A binder for this site on a bacterial four-helix bundle protein faces a mixed chemical problem: it must cover a patch of aromatic and aliphatic side chains while accommodating the many acidic groups around it. The effects on binding described here, like the structures, were computed and not measured in a laboratory.

Target sequence: MGERINSYKELRVYQNAMETAMKIFEVTKTFPPEEKYSMVDQMRRSSRSVCANLAEAWRKRRYKAAFVAKLSDAESEACETQVWIEFALRCAYLEKALAGELDQCYDKIIGQLVTMIGDAEKWLIK

Starting minibinder: MDDTEPLTPEQFNAAVAEIMAEGRQYLRIIRNGTEEEKKAARKEMGRLFLLYKNAHARPQAWRAS

This is the structural model for those sequences.
């Protein structure tokens, strides 16, 4: 019998993804205006989508394939955010230390997602 | 496509989507590949960055200047 689970917000990976998405939001405030509808918009979208896909995955735990697919979508969005961080670094919008910190945050999130995917049976509900 | 013709929002977004799809593949290689594959993938990330800069710099119909 599975435990009654009240919220995806209790997941450590969700908390990390939300915290990191807020960091992306704050650092992109200083990016040049010409990036407003390009890099800034896209980085904010991809970082937020990690959180949204985790919330959706939580609701799909009745079906392993659906659960794994949404976790894989979250992983893909985290990876896209890392590509944007690389571009921001090359544009000198981010300093190397901060870009490295944010990249490591997403490496941790990706590792947590990969672990959840590998342990998917443990997360399923009836 | 003519390089002097303005990009629509749809054309720009499509170009960015292709760049990001390829970039995610290179990041996977950087994470999992041999040392030689990692070196090549990092170089290809640089090329993708230049493609982004080129697409961003082209005239765009929705942008006022």
């Amino acid at each position: 019998m599975g435990e009654r689970i009240n919220s995806y917000k209790e997941l450590r990976v969700y908390q990390n993804a939300m915290e990191t998405a807020m960091k992306i939001f704050e650092v992109t405030k200083t990016f040049p205006p010409e990036e407003k509808y390009s890099m800034v918009d896209q980085m904010r979208r991809s970082s937020r989508s990690v959180c949204a896909n985790l919330a959706e995955a939580w609701r799909k735990r009745r079906y392993k394939a659906a659960f794994v697919a949404k976790l894989s979508d979250a992983e893909s969005e985290a990876c896209e955010t890392q590509v944007w961080i690389e571009f921001a670094l090359r544009c000198a919008y981010l300093e190397k230390a901060l870009a490295g910190e944010l990249d490591q945050c997403y490496d941790k999130i990706i590792g947590q997602l990969v672990t959840m995917i590998g342990d998917a049976e443990k997360w399923l509900i009836k | 496509m003519d390089d002097t013709e303005p990009l629509t929002p749809e054309q720009f977004n499509a170009a960015v989507a292709e760049i990001m799809a390829e970039g995610r593949q290179y990041l996977r290689i950087i994470r999992n590949g041999t040392e030689e594959e990692k070196k090549a993938a990092r170089k290809e990330m640089g090329r993708l960055f230049l493609l982004y800069k080129n697409a961003h710099a082209r005239p765009q119909a929705w942008r006022a200047s």

The binder presented two helices to the target, and it served as the initial working design. Each candidate was built on the working design and compared with it. Replacements always refer to binder residues.

The first candidate combined R24->Y and Y52->W. R24 had formed a salt bridge with target E80, while Y52 had hydrogen-bonded to target E35 and S38 and rested against M39, W84 and F87. Predicted binding went down sharply. No reliable bound structure emerged, perhaps because a charge pair was removed while a larger ring was forced into a close-fitting site.

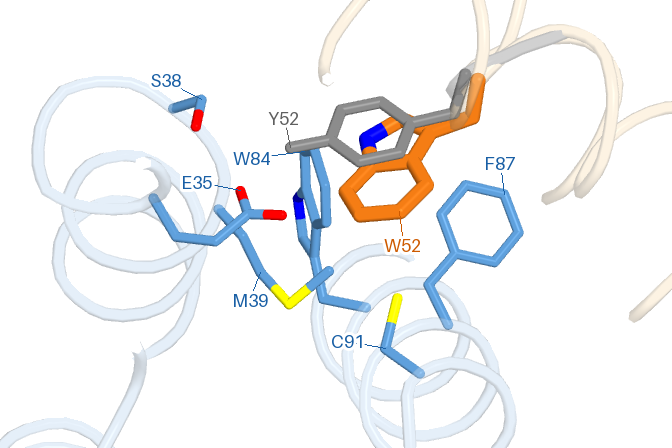
Y52->W overlaid near target E35, S38, M39, W84 and F87, with the old side chain gray, the new one orange and target residues blue. Each close-up shows one of several predicted models, with close polar atoms joined by dashes; the text goes by what most predictions agree on, which may be fewer bonds.

R24->E, L27->Y and Y52->R altered the same two positions plus a leucine lying against target C79, Q82 and V83. The variant was predicted to be strongly affinity-lowering. The binder settled differently, with Y27 taking over the target's M39, W84 and F87 and R52 pairing with its D103. Placing an acid opposite target E80 may have helped dislodge it.

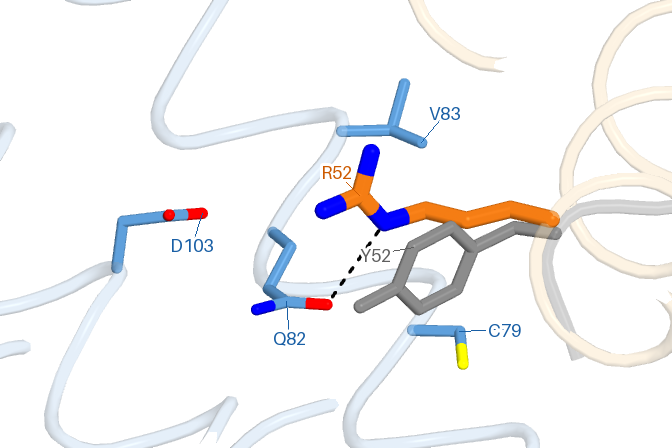
Y52->R overlaid near target V83 and D103.

L27->M came with G46->D, which replaced a glycine that only grazed target R90. Compared with the working design, this binder showed a predicted gain in affinity. M27 stayed against target Q82 and V83, and D46 formed a salt bridge with R90. That new charge pair was a plausible cause, though neither replacement was tested alone. Both entered the working design.

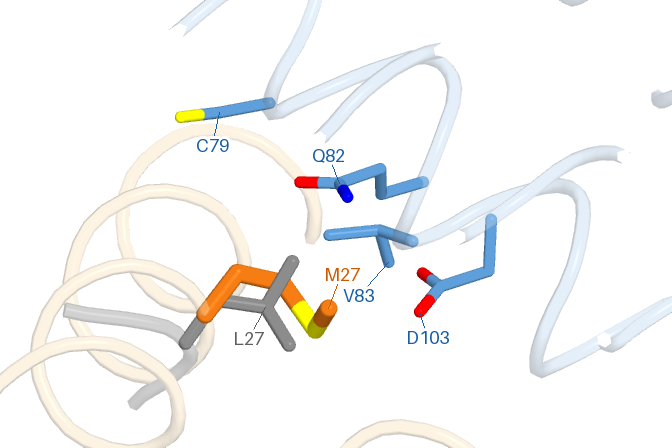
L27->M beside target C79, Q82 and V83.

I19->K, M20->V and M45->Y changed three nonpolar contacts: I19 had touched target F87, M45 had touched V83, and M20 had spanned E80, V83, W84 and F87. Computed binding dropped steeply, leaving no dependable pose. A charge, a shorter side chain and a bulky ring together probably spoiled the hydrophobic fit.

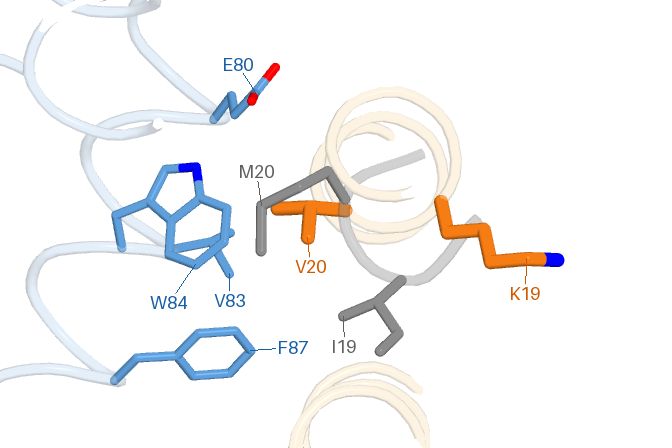
M20->V and I19->K beside target V83, W84 and F87.

R63->L replaced an arginine that had no lasting contact with the target. It was predicted to be affinity-preserving. The leucine found no partner either, which probably explained the indifference, and it was not kept.

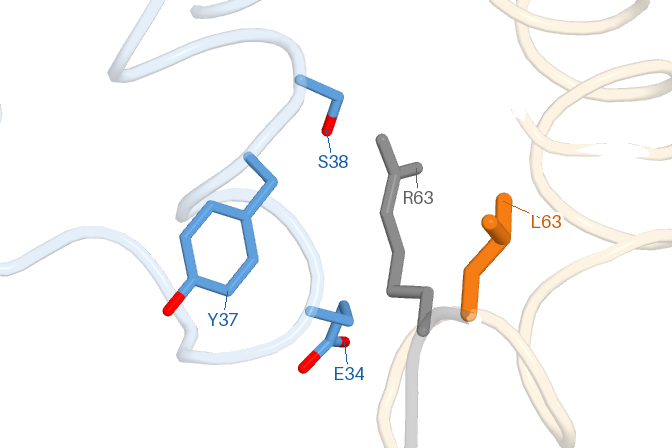
R63->L near target E34, Y37 and S38.

Another candidate joined R63->L to R28->S and Y52->I, replacing an arginine that lay against target C79 and the tyrosine on the aromatic patch. It showed a large predicted loss of affinity and no trustworthy pose. Since R63->L alone had been neutral, suspicion fell on the other two; isoleucine offered neither tyrosine's flat ring nor its hydroxyl.

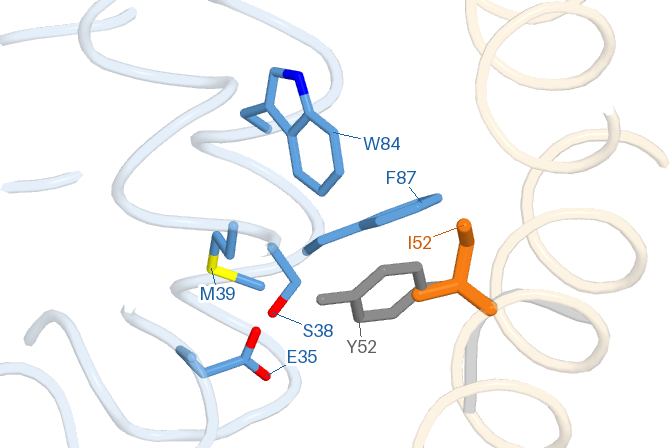
Y52->I overlaid near target E35, M39, W84 and F87.

F12->Q, R28->Q and R42->V replaced residues that had touched target S38, C79 and, faintly, R90, respectively. Binding was predicted to go down. Q12 lost its contact, Q28 only brushed target E75 and C79, and binder Y52 and H56 each lost a hydrogen bond. Several small losses may have added up.

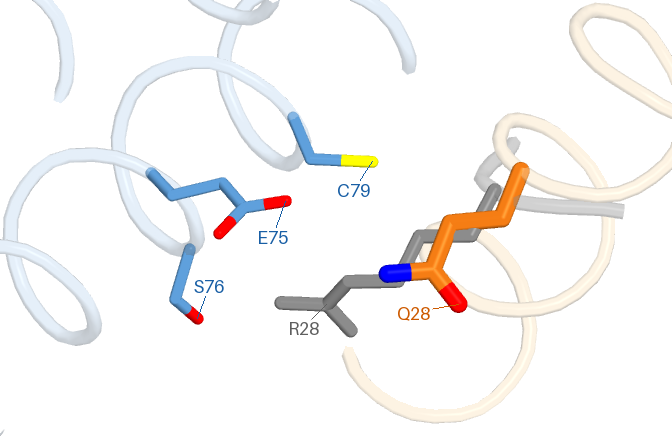
R28->Q beside target E75, S76 and C79.

M27->K, H56->F and R63->L were tried together. M27 had lain against target Q82 and V83, and H56 had hydrogen-bonded to target E34, E35 and S38. The models classed this variant as affinity-preserving. K27 added a salt bridge with target E86, while F56 kept the packing without the hydrogen bonds. Gain and loss may have cancelled, and the working design stood.

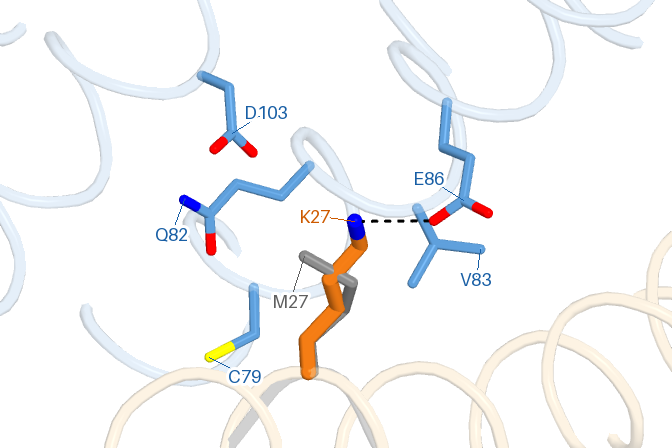
M27->K beside target Q82, V83 and E86.

R28->H and R31->E removed two arginines, the first against target C79, the second paired with target D107 and touching I110. Relative to the working design, predicted affinity fell. H28 made no persistent contact, and E31 sat near the target's D103 and D107, where attraction had presumably turned into repulsion.

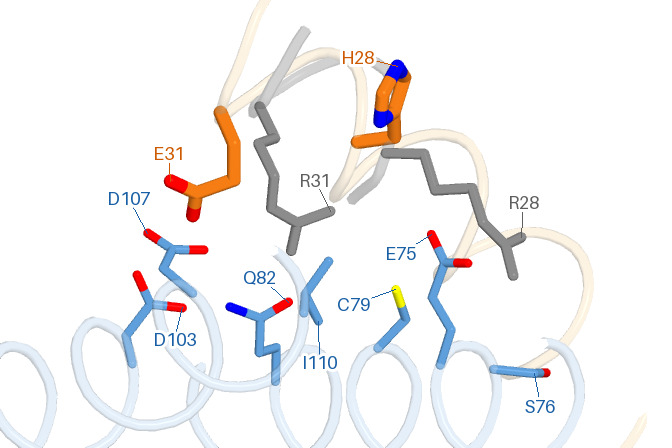
R31->E and R28->H near target C79, D103, D107 and I110.

T8->D changed a loop residue lying away from the interface. Predicted binding stayed put. Binder R63 picked up a hydrogen bond to the backbone of target E34, but D8 itself reached nothing and was not retained.

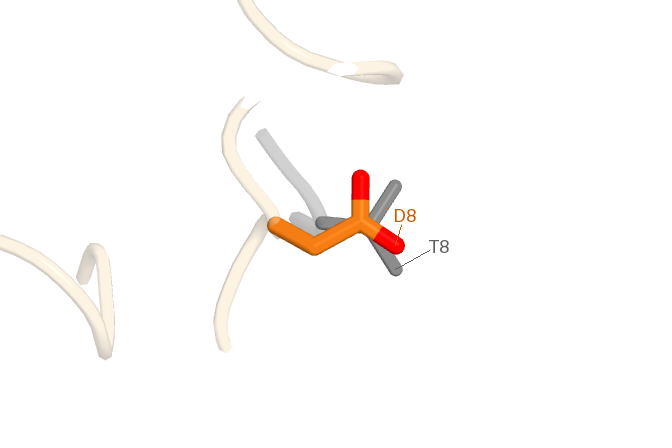
T8->D, with no target residue close enough to be drawn.

M27->I, D46->S and F49->W altered the contact with target Q82 and V83, the salt bridge with R90, and a ring resting on F87, R90 and C91. The combination was computed to be strongly affinity-lowering. I27 now touched target E80 and V83, S46 had no partner, and W49 kept the same neighbors. The missing salt bridge probably contributed, although the branched isoleucine or larger ring could also have fitted poorly.

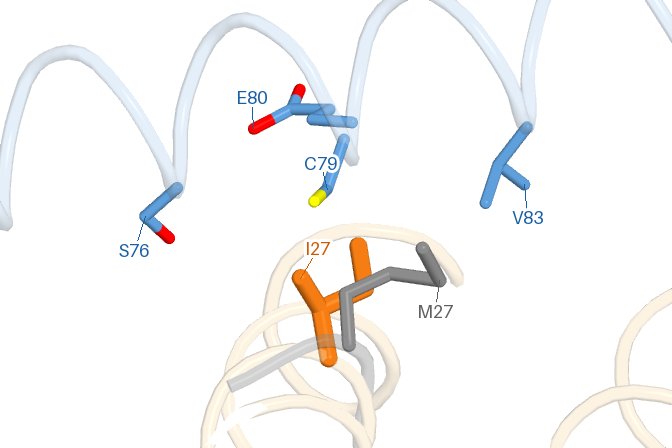
M27->I overlaid near target E80 and V83.

R28->E, L48->D and Y52->R put new charges at the contact with target C79, at a leucine grazing target F87, and on the aromatic patch. This binder showed a large loss of predicted affinity and could not be placed with confidence. Burying charged groups against nonpolar surface was a likely cost, since they must shed water to sit there.

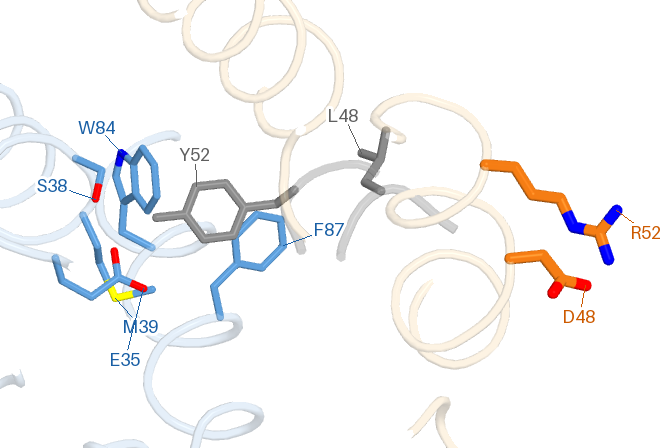
Y52->R and L48->D overlaid near target M39, W84 and F87.

R31->N, L48->M and Y52->I replaced the arginine paired with target D107 and the same leucine and tyrosine, this time with uncharged residues. Modelled binding went down sharply, again without a credible pose. Hydrophobicity alone seemed insufficient at position 52, though the loss of the R31 charge clouded that reading.

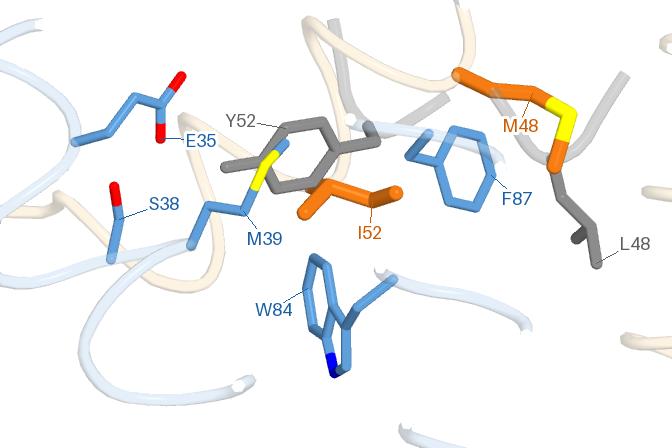
Y52->I and L48->M near target M39, W84 and F87.

M27->R, W62->R and A64->R introduced three arginines. Of the old residues, only M27 had steadily touched the target, at Q82 and V83. The variant was predicted to be affinity-enhancing. R27 kept that packing and added a salt bridge with target D103, while R62 and R64 found no regular partners. Arginine's long stem and charged tip appeared to suit position 27, but the extra positive charge overall might also have helped near an acidic surface. All three were carried forward.

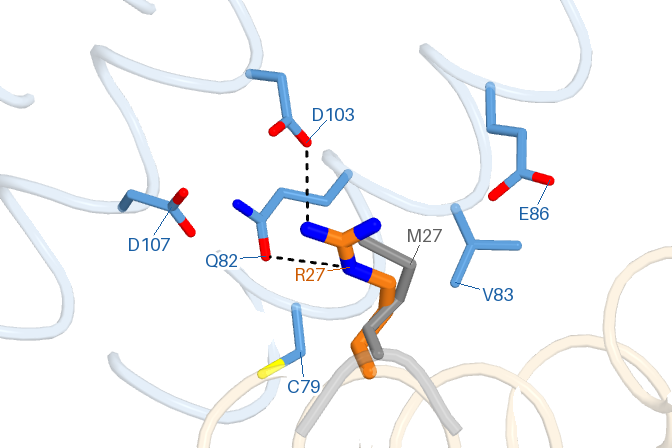
M27->R beside target Q82, V83, E86 and D103.

R42->Y replaced a residue that now had no stable target contact. Against the updated working design, it showed no change in predicted affinity. The tyrosine merely skimmed target E86 and R90, apparently too lightly to matter, and was set aside.

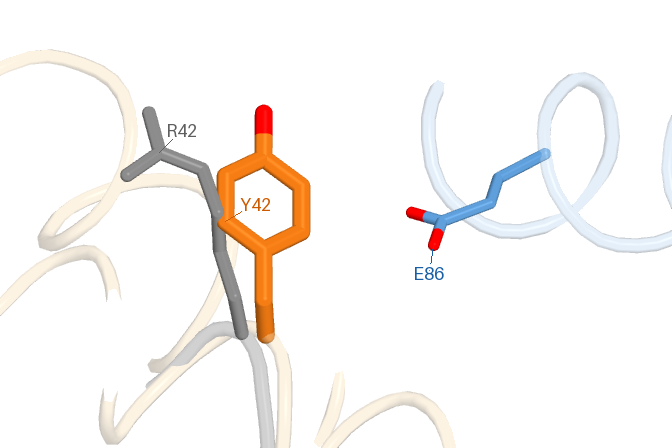
R42->Y near target E86.

R28->V, M45->E and L48->E came next. R28 had by now paired with target E75, M45 lay against target V83 and E86, and L48 grazed F87. Predicted binding fell steeply, and no convincing complex formed. The candidate gave up a salt bridge and brought acids toward nonpolar surface and the target's own E86, all plausible penalties.

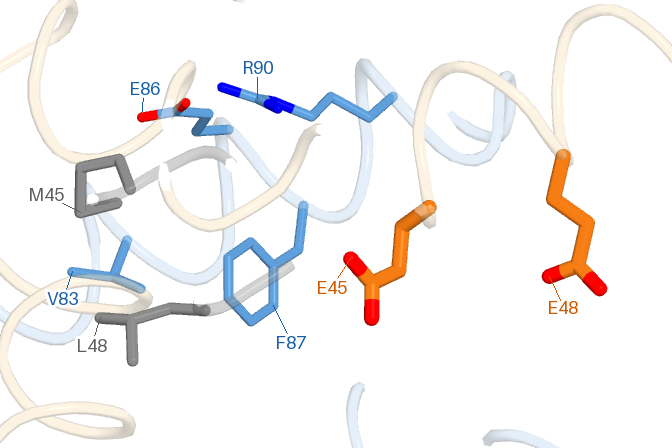
M45->E and L48->E overlaid near target V83, E86 and F87.

P59->F replaced a proline in the second helix that made no sustained contact with the target. It was computed to be affinity-enhancing. F59 only brushed target Y37, but neighboring binder Q60 now packed against target E34 and hydrogen-bonded to its backbone. Proline disrupts helical hydrogen bonding, so removing it may have let this end of the helix lie more favorably. The replacement joined the working design.

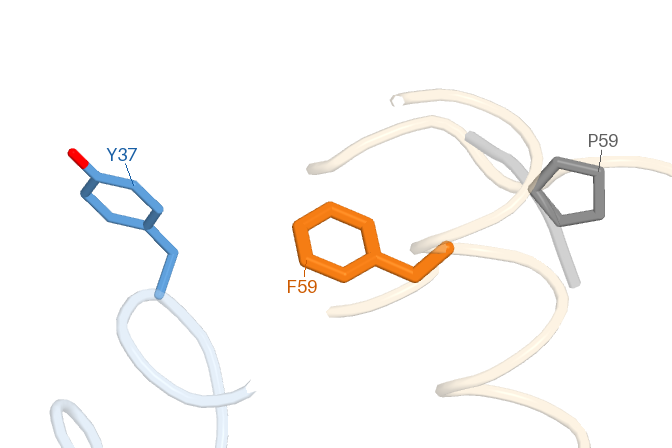
P59->F overlaid near target Y37.

I19->Y, R27->K and Y52->S changed the contact with target F87, the arginine now paired with target E86 and D103, and the tyrosine on the aromatic patch. Compared with the working design, the binder showed a large predicted loss of affinity. K27 kept both salt bridges and Y19 touched target W84 and F87, but S52 retained only F87. The space left by the tyrosine was the likeliest problem, though this was not isolated.

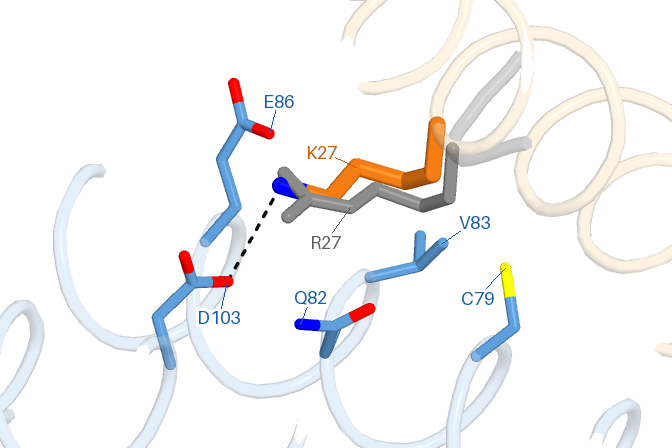
R27->K beside target Q82, E86 and D103.

The best design overall carried L27->R, G46->D, P59->F, W62->R and A64->R. It was predicted to bind far better than the starting binder, with a confidently modelled interface.

Final sequence: MDDTEPLTPEQFNAAVAEIMAEGRQYRRIIRNGTEEEKKAARKEMDRLFLLYKNAHARFQARRRS

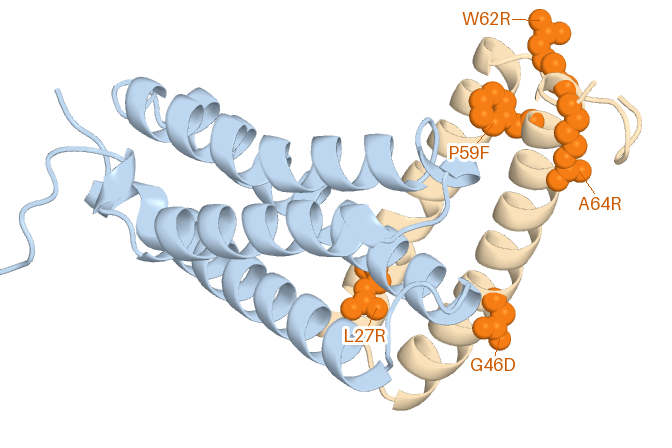
The final complex, with the target pale blue, the binder pale orange and side chains that differ from the start as orange spheres.

The predictions favor a nonpolar center, with binder V16, I19, M20, M45 and F49 covering the target's V83, W84 and F87. Beside them, Y52 supplies both a ring for packing and a hydrogen bond to target E35. Every candidate that replaced it fared far worse, although each also carried other replacements.

Around that center, the models favor complementary charges: long basic side chains at binder positions 24, 27, 28 and 31, facing target E80, E86 and D103, E75, and D107, respectively, and an acid at position 46 facing target R90. Toward the end of the second helix, they favor phenylalanine over proline at position 59, with polar H56 and Q60 meeting target E34. They argue against charges in the nonpolar center, acids opposite the target's acids, and giving up the tyrosine at position 52.